The target is a DUF2917 domain-containing protein from Paracidovorax.

Target sequence: MQALQPSSAFSVECNTTSDATPPRLCLRHREDGDILLDLPGAVMEAQFEAVDGYLVFTTENTPYEEALHVHWIARDGRVLDAVELSAPYTPAIFANAVLAAPRTVRFTFFNDGRLWSVEVARTPRRQWHGPPYPARRRARWWRPGWLLIAVQ

Starting minibinder sequence: MLSEEELVELAERLAEVMREEVRRDPELRARWVRVGDVDLFARVNLNPNSERLGSVFVRAPDRPRPLVVSWNRDGSMKVERVESPRRRR

Structure prediction before any mutation:
Amino acid sequence: MQALQPSSAFSVECNTTSDATPPRLCLRHREDGDILLDLPGAVMEAQFEAVDGYLVFTTENTPYEEALHVHWIARDGRVLDAVELSAPYTPAIFANAVLAAPRTVRFTFFNDGRLWSVEVARTPRRQWHGPPYPARRRARWWRPGWLLIAVQ
Amino acid sequence: MLSEEELVELAERLAEVMREEVRRDPELRARWVRVGDVDLFARVNLNPNSERLGSVFVRAPDRPRPLVVSWNRDGSMKVERVESPRRRR
Repeated sequence: MQALQPSSAFSVECNTTSDATPPRLCLRHREDGDILLDLPGAVMEAQFEAVDGYLVFTTENTPYEEALHVHWIARDGRVLDAVELSAPYTPAIFANAVLAAPRTVRFTFFNDGRLWSVEVARTPRRQWHGPPYPARRRARWWRPGWLLIAVQ
Repeated sequence: MLSEEELVELAERLAEVMREEVRRDPELRARWVRVGDVDLFARVNLNPNSERLGSVFVRAPDRPRPLVVSWNRDGSMKVERVESPRRRR
């Protein structure tokens, strides 16, 4: 359906190959082995699915500066959009993830009381405002995107 | 004020607690601890290919650089000062 649901579509096939480079994850689709994702991170924290794609949360699991990567992925495995959440010298833990609305995941990340959310638009939308600091969009600011990140 | 040696001792003590707690609770990932003005953040390394099993990040208000104390598969603990956080290009 159009709403996100928790997913088990992907499993971790391989992790980072070396400490010398940023960590990478290989995720393989359990039902369609031809779909293989190469995403940043060392840990797949959560995955969700809808009829139009997969929403995947990964982290780097570093000792002093954590990064959260959020990817919206088409059913055929193409990465459609990505956002990153990290701050200099700031540890964090992805936790307390819930579906707060049909296409919105809410979670905590920094130990500072802030609640973050990621909403997946049905079609890519022009975003007139940048994401709230310290979230960053991977795509250039003038390109439409599916992922809407907010903090409260 | 705690010396660097005392900060390392706190971190090593927390690392030992974490090692034992993870055996009891495989889902345990991290603990945030504050001792006076010192913040400690212990976490388990979930990368199975790493020699580091976990780490304790230590921040004290009177020190310009945080410390990281890691515990490793071979049983050793290593102390390092956090260097520039700049990511690769």

All structures and binding outcomes here are predictions from modelled complexes, not measurements.

## Candidate 1: L46M, S84H

Engineered into the starting binder, the L46M and S84H mutations are predicted to tighten binding. Both lie in loops. Met46 keeps leucine's packing on target Val43 and backbone hydrogen bond to target Asn61, but no longer packs against Asn61. His84 loses serine's backbone bond to target Tyr89. Binder Arg43, Asn45 and Arg52 gain hydrogen bonds to Asn61 while binder Val44 loses its own. This rearrangement may explain the gain, though neither mutation is isolated. The candidate becomes the parent, the best design so far, on which subsequent mutations are made.

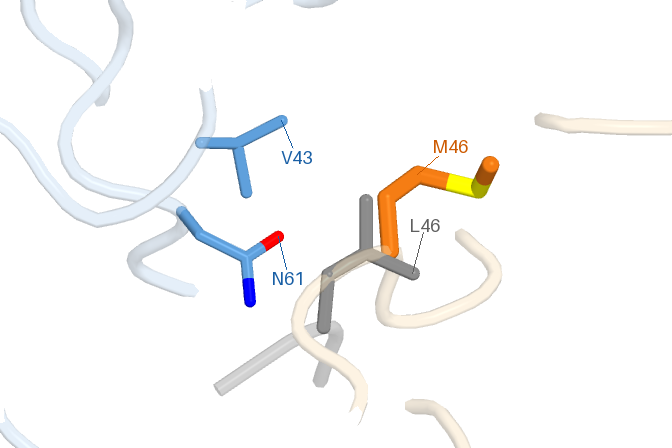
L46M beside target Val43 and Asn61, with the old side chain in gray, the new one in orange and target residues in blue. The close-ups each come from a single predicted structure, whose polar contacts are dashed; the discussion ignores those that don't recur across predictions.

## Candidate 2: A30L, F57W

Predicted affinity for the A30L/F57W variant falls sharply, and no reliable complex emerges. In the parent, Ala30 in the first strand rests on target Ile93, and Phe57 in the third lies against target Tyr64 and Pro91. Either larger side chain could crowd these contacts. The parent is kept.

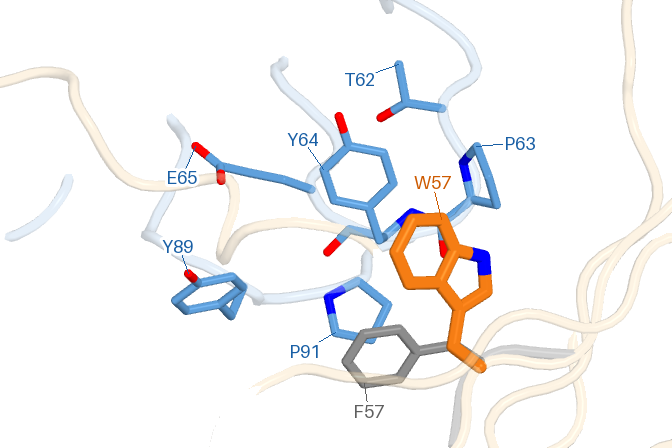
F57W overlaid on the parent's pose, near target Pro63, Tyr64 and Pro91.

## Candidate 3: S50T, R86M

The S50T/R86M variant, modelled with the target, seems no different as a binder. Loop residue 50 only grazes target Thr17 in either form. Met86, also in a loop, loses arginine's salt bridge to target Glu60 but retains the packing on target Thr62, Tyr64 and Glu65 and the backbone bond to Glu65. A long side chain may therefore matter more here than positive charge. Neither mutation is carried forward.

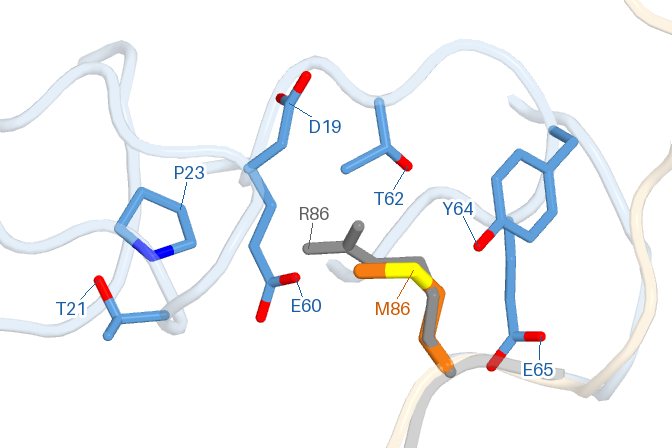
R86M beside target Glu60, Thr62, Tyr64 and Glu65.

## Candidate 4: A30F, E83W, R86E

Introduced together, A30F, E83W and R86E are predicted to loosen binding greatly, leaving no dependable pose. Phe30 adds bulk where alanine meets target Ile93. Trp83 replaces a loop glutamate whose backbone bonds to target Tyr89, and Glu86 would bring negative charge near target Glu60 and Glu65. Crowding and repulsion are both plausible, and the parent stands.

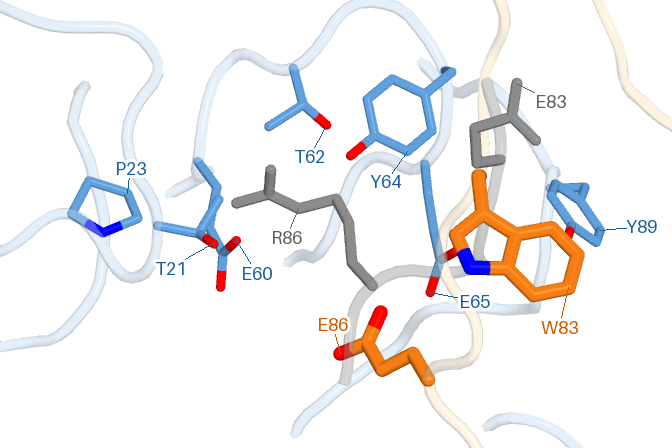
R86E and E83W overlaid on the parent's pose, near target Glu60, Glu65 and Tyr89.

## Candidate 5: R89Y

Predicted affinity for the R89Y variant rises. The binder's terminal arginine only brushes target Arg138. Tyrosine instead packs against target Glu65, Ser86, Ala87, Pro88 and Arg136, and hydrogen-bonds to Glu65, Ser86 and the Ala87 backbone. A ring with a polar tip appears well suited to this mixed surface. Binder Arg87 also takes over the salt bridges to target Glu60 and Glu84 from binder Arg88. This candidate becomes the parent.

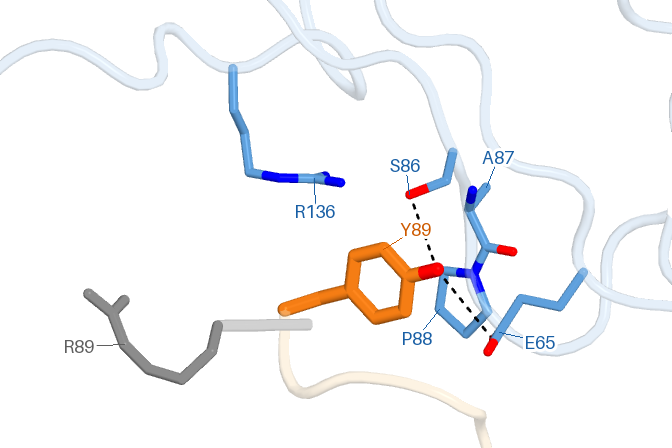
R89Y with target Glu65, Ser86, Ala87, Pro88 and Arg136, the parent overlaid on the new pose.

## Candidate 6: M46L, E83R, R87A

In the modelled complex, the M46L/E83R/R87A variant appears to be a weaker binder. Leu46 makes the same contacts as methionine, and position 83 loses only a glancing touch on target Tyr89. Ala87, however, gives up arginine's salt bridges to target Glu60 and Glu84 and its hydrogen bonds to target Glu65 and Ser86, the likeliest cause of the decline. The binder shifts, and its Asn47 and Asn49 release target Asn15. The parent is retained.

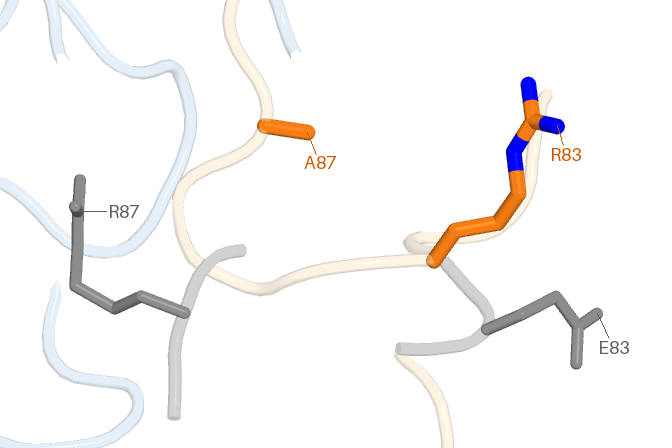
R87A and E83R, with the parent overlaid on the new pose and no target residue close enough to draw.

## Candidate 7: N45L, F57Y, P66Y

Built into the parent, N45L, F57Y and P66Y are expected to weaken binding substantially. Leu45 cannot make the loop asparagine's side-chain hydrogen bond to target Asn61. Tyr57 keeps contact with target Tyr64 but not Pro91, and Tyr66 loses the loop proline's packing on target Tyr89. The pose moves, and the cost cannot be assigned to any single mutation. All are discarded.

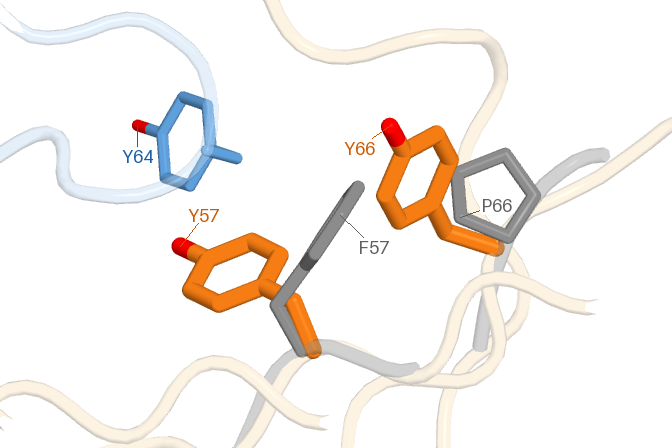
F57Y and P66Y with target Tyr64, the parent overlaid on the new pose.

## Candidate 8: F57N, R59Y

Computed affinity for the F57N/R59Y variant drops steeply, with no trustworthy pose. Both mutations lie in the third strand. Asn57 removes the ring that meets target Tyr64 and Pro91, while Tyr59 replaces an arginine that hydrogen-bonds to the backbone of target Tyr89. This candidate cannot separate their effects, and the parent is unchanged.

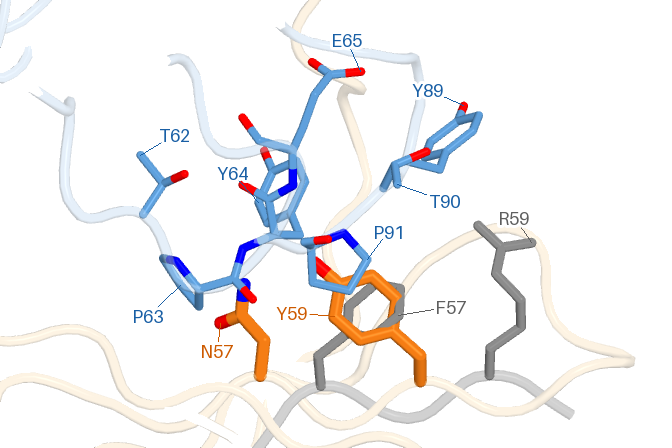
R59Y and F57N overlaid on the parent's pose, near target Tyr64, Tyr89 and Pro91.

## Candidate 9: A30M

The A30M variant, modelled with the target, is seemingly a far weaker binder. Met30 still packs on target Ile93, but binder Asn47, Arg86 and Arg87 lose contacts with target Asn15, Tyr64 and Ser86, respectively. This lone mutation suggests that extra bulk here disturbs how the whole binder sits, consistent with the leucine and phenylalanine candidates. Ala30 stays.

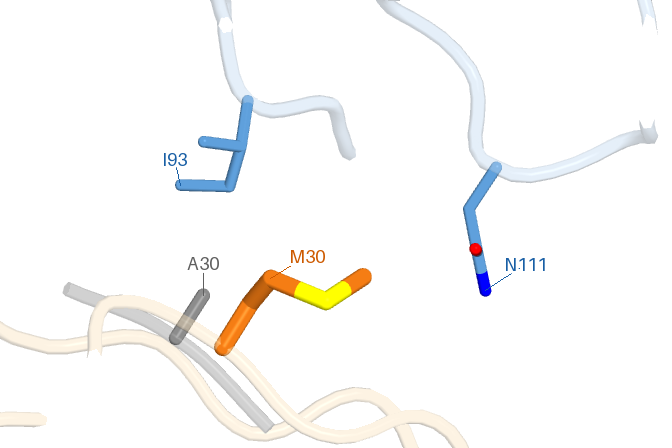
A30M beside target Ile93 and Asn111.

## Candidate 10: W32T, V82K

Added to the parent, W32T and V82K are predicted to loosen binding markedly. Thr32, in the first strand, keeps tryptophan's contact with target Asn111 and adds one with Ile93, though it offers much less surface. Lys82 loses the loop valine's packing on target Tyr64 and Tyr89, perhaps because a flexible, charged side chain fits those rings poorly. The binder shifts, and its Arg43 and Asn45 lose their hydrogen bonds to target Asn61. Neither mutation is kept.

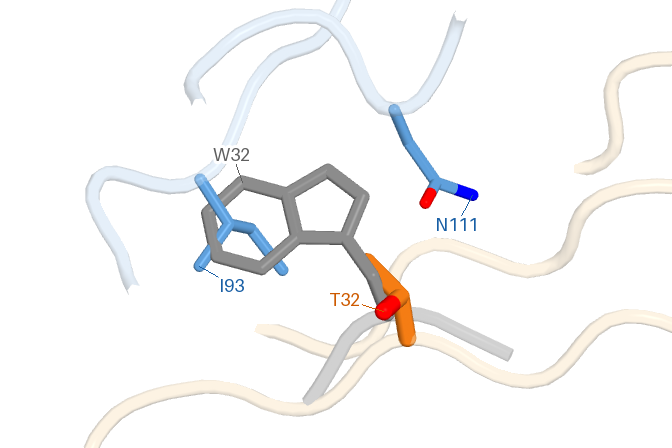
W32T with target Ile93 and Asn111, the parent overlaid on the new pose.

## Candidate 11: E21L, N47V, Y89R

Predicted affinity for the E21L/N47V/Y89R variant stays about the same. Position 21, in the first helix, has no stable target contact either way. Val47 trades a hydrogen bond to target Asn15 for packing on target Ala42 and Asn61. Arg89 forfeits the tyrosine's contacts, but binder Arg88 forms salt bridges to target Glu60 and Glu65. These gains may offset the losses, so the terminal tyrosine looks useful without being essential. The parent remains.

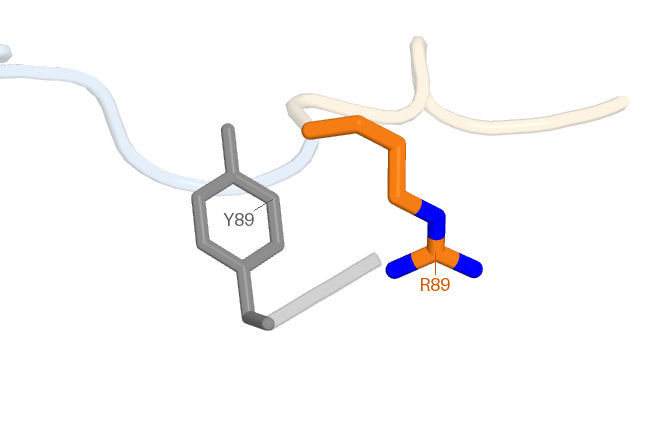
Y89R, with the parent overlaid on the new pose and no target residue within drawing range.

## Candidate 12: M46R, R59Y

Modelled with the target, the M46R/R59Y variant appears to bind far more weakly and finds no convincing pose. Arg46 introduces charge where methionine packs on target Val43, and Tyr59 again removes the arginine bonded to the backbone of target Tyr89. R59Y is shared with candidate 8, which makes it the stronger suspect, although it is not tested alone. The parent is kept.

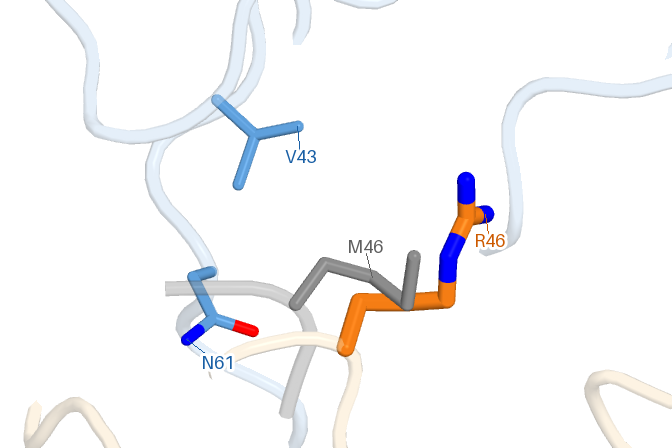
M46R beside target Val43 and Asn61.

## Candidate 13: L10I, M46R, F57N

Engineered into the parent, L10I, M46R and F57N are predicted to tighten binding. Position 10, in the first helix, stays clear of the target. Arg46 loses the backbone bond to target Asn61, but still packs on target Val43 and adds a salt bridge to target Glu45. Asn57 keeps contact with target Tyr64 while giving up Pro91, and binder Arg29 exchanges packing on target Ile93 for a hydrogen bond to the target Phe94 backbone.

The new salt bridge is a plausible, unproven source of the gain. Both M46R and F57N are tolerated here, further implicating R59Y in candidates 8 and 12. This candidate becomes the parent.

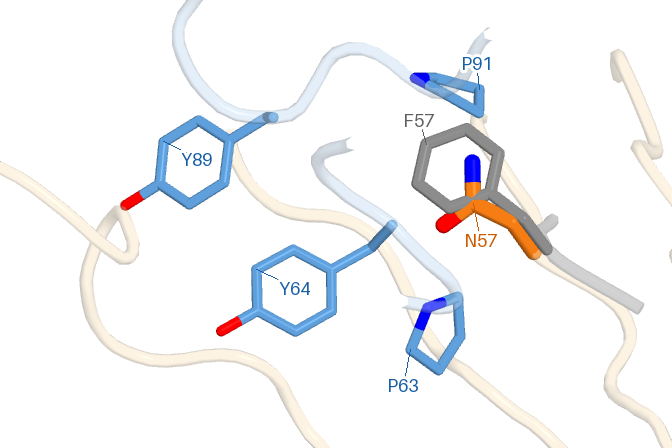
F57N beside target Pro63, Tyr64, Tyr89 and Pro91.

## Candidate 14: F41Y, P66R, R86Y

Expected affinity for the F41Y/P66R/R86Y variant falls a long way, and no reliable complex forms. Tyr41 adds a hydroxyl to a second-strand ring that lies on nonpolar target Pro91 and Ile93. Arg66 replaces the proline resting on target Tyr89, and Tyr86 puts a rigid ring where arginine runs along target Thr62, Tyr64 and Glu65. Any of these could be responsible, and none is adopted.

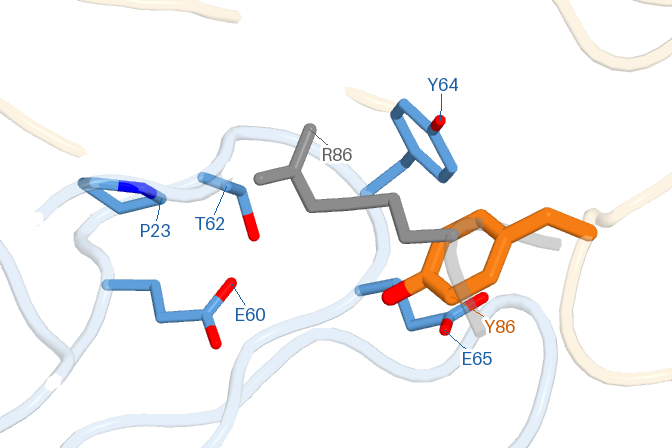
R86Y overlaid on the parent's pose, near target Glu60, Thr62, Tyr64 and Glu65.

## Candidate 15: V44A, N57K, E83L

The V44A/N57K/E83L variant is, in the model, seemingly a much weaker binder, with no credible pose. In the parent, second-strand Val44 and loop Glu83 only graze target Asn61 and Tyr89, respectively, while Asn57 packs on target Tyr64. Lysine may fit poorly there, but these sparse contacts do not explain so large a loss. The parent stands.

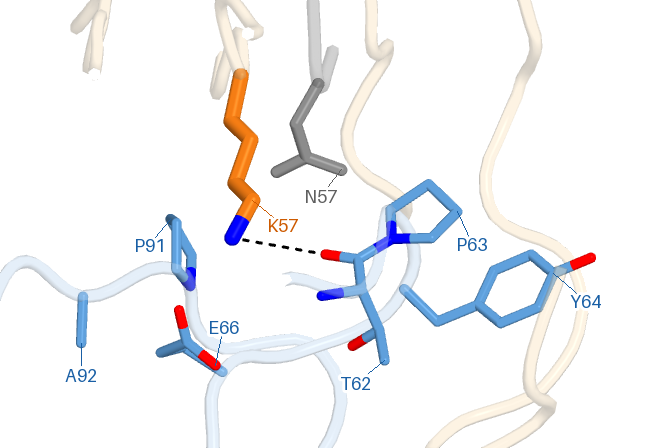
N57K near target Thr62, Pro63, Tyr64, Glu66, Pro91 and Ala92.

## The resulting design and the target's preferences

Candidate 13 is the best design overall. It differs from the start by L10I, L46R, F57N, S84H and R89Y, has a confidently modelled interface and is predicted to bind far more strongly.

Final sequence: MLSEEELVEIAERLAEVMREEVRRDPELRARWVRVGDVDLFARVNRNPNSERLGSVNVRAPDRPRPLVVSWNRDGSMKVERVEHPRRRY

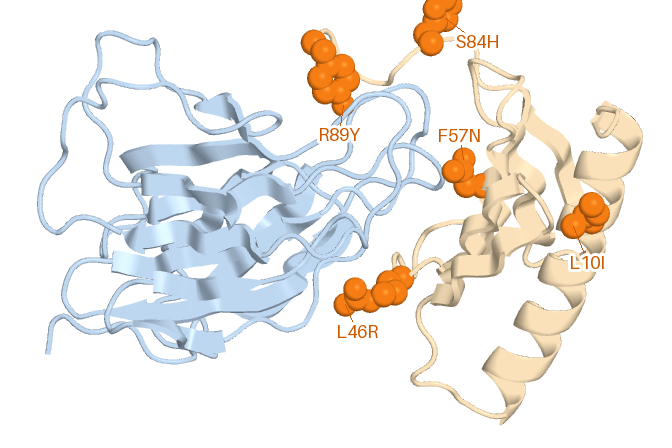
The final complex, with the target in pale blue, the binder in pale orange and side chains that differ from the start as orange spheres.

The predictions favor close nonpolar packing on target Pro91, Ile93, Tyr64 and Tyr89. On the binder, this means a small residue at position 30, the clearest requirement, and probably aromatic rings at 32 and 41 with compact Pro66 and Val82. Position 57 can hold phenylalanine or asparagine against target Tyr64.

Around these patches, the models favor long, positively charged side chains. Binder Arg29 and Arg46 pair with target Glu45, Arg43 with target Glu66, and Arg87 with target Glu60, Glu65 and Glu84. Position 86 tolerates methionine as well as arginine. Hydrogen bonds come from binder Asn45 to target Asn61, and from binder Arg59 to the backbone of target Tyr89. A tyrosine at binder position 89 adds packing and hydrogen bonds around target Ser86 to Pro88.

The predictions argue most directly against bulk at binder position 30. On evidence from combined mutations only, they also disfavor tyrosine at 59, alanine at 87, glutamate or tyrosine at 86, lysine at 82 and replacement of Pro66.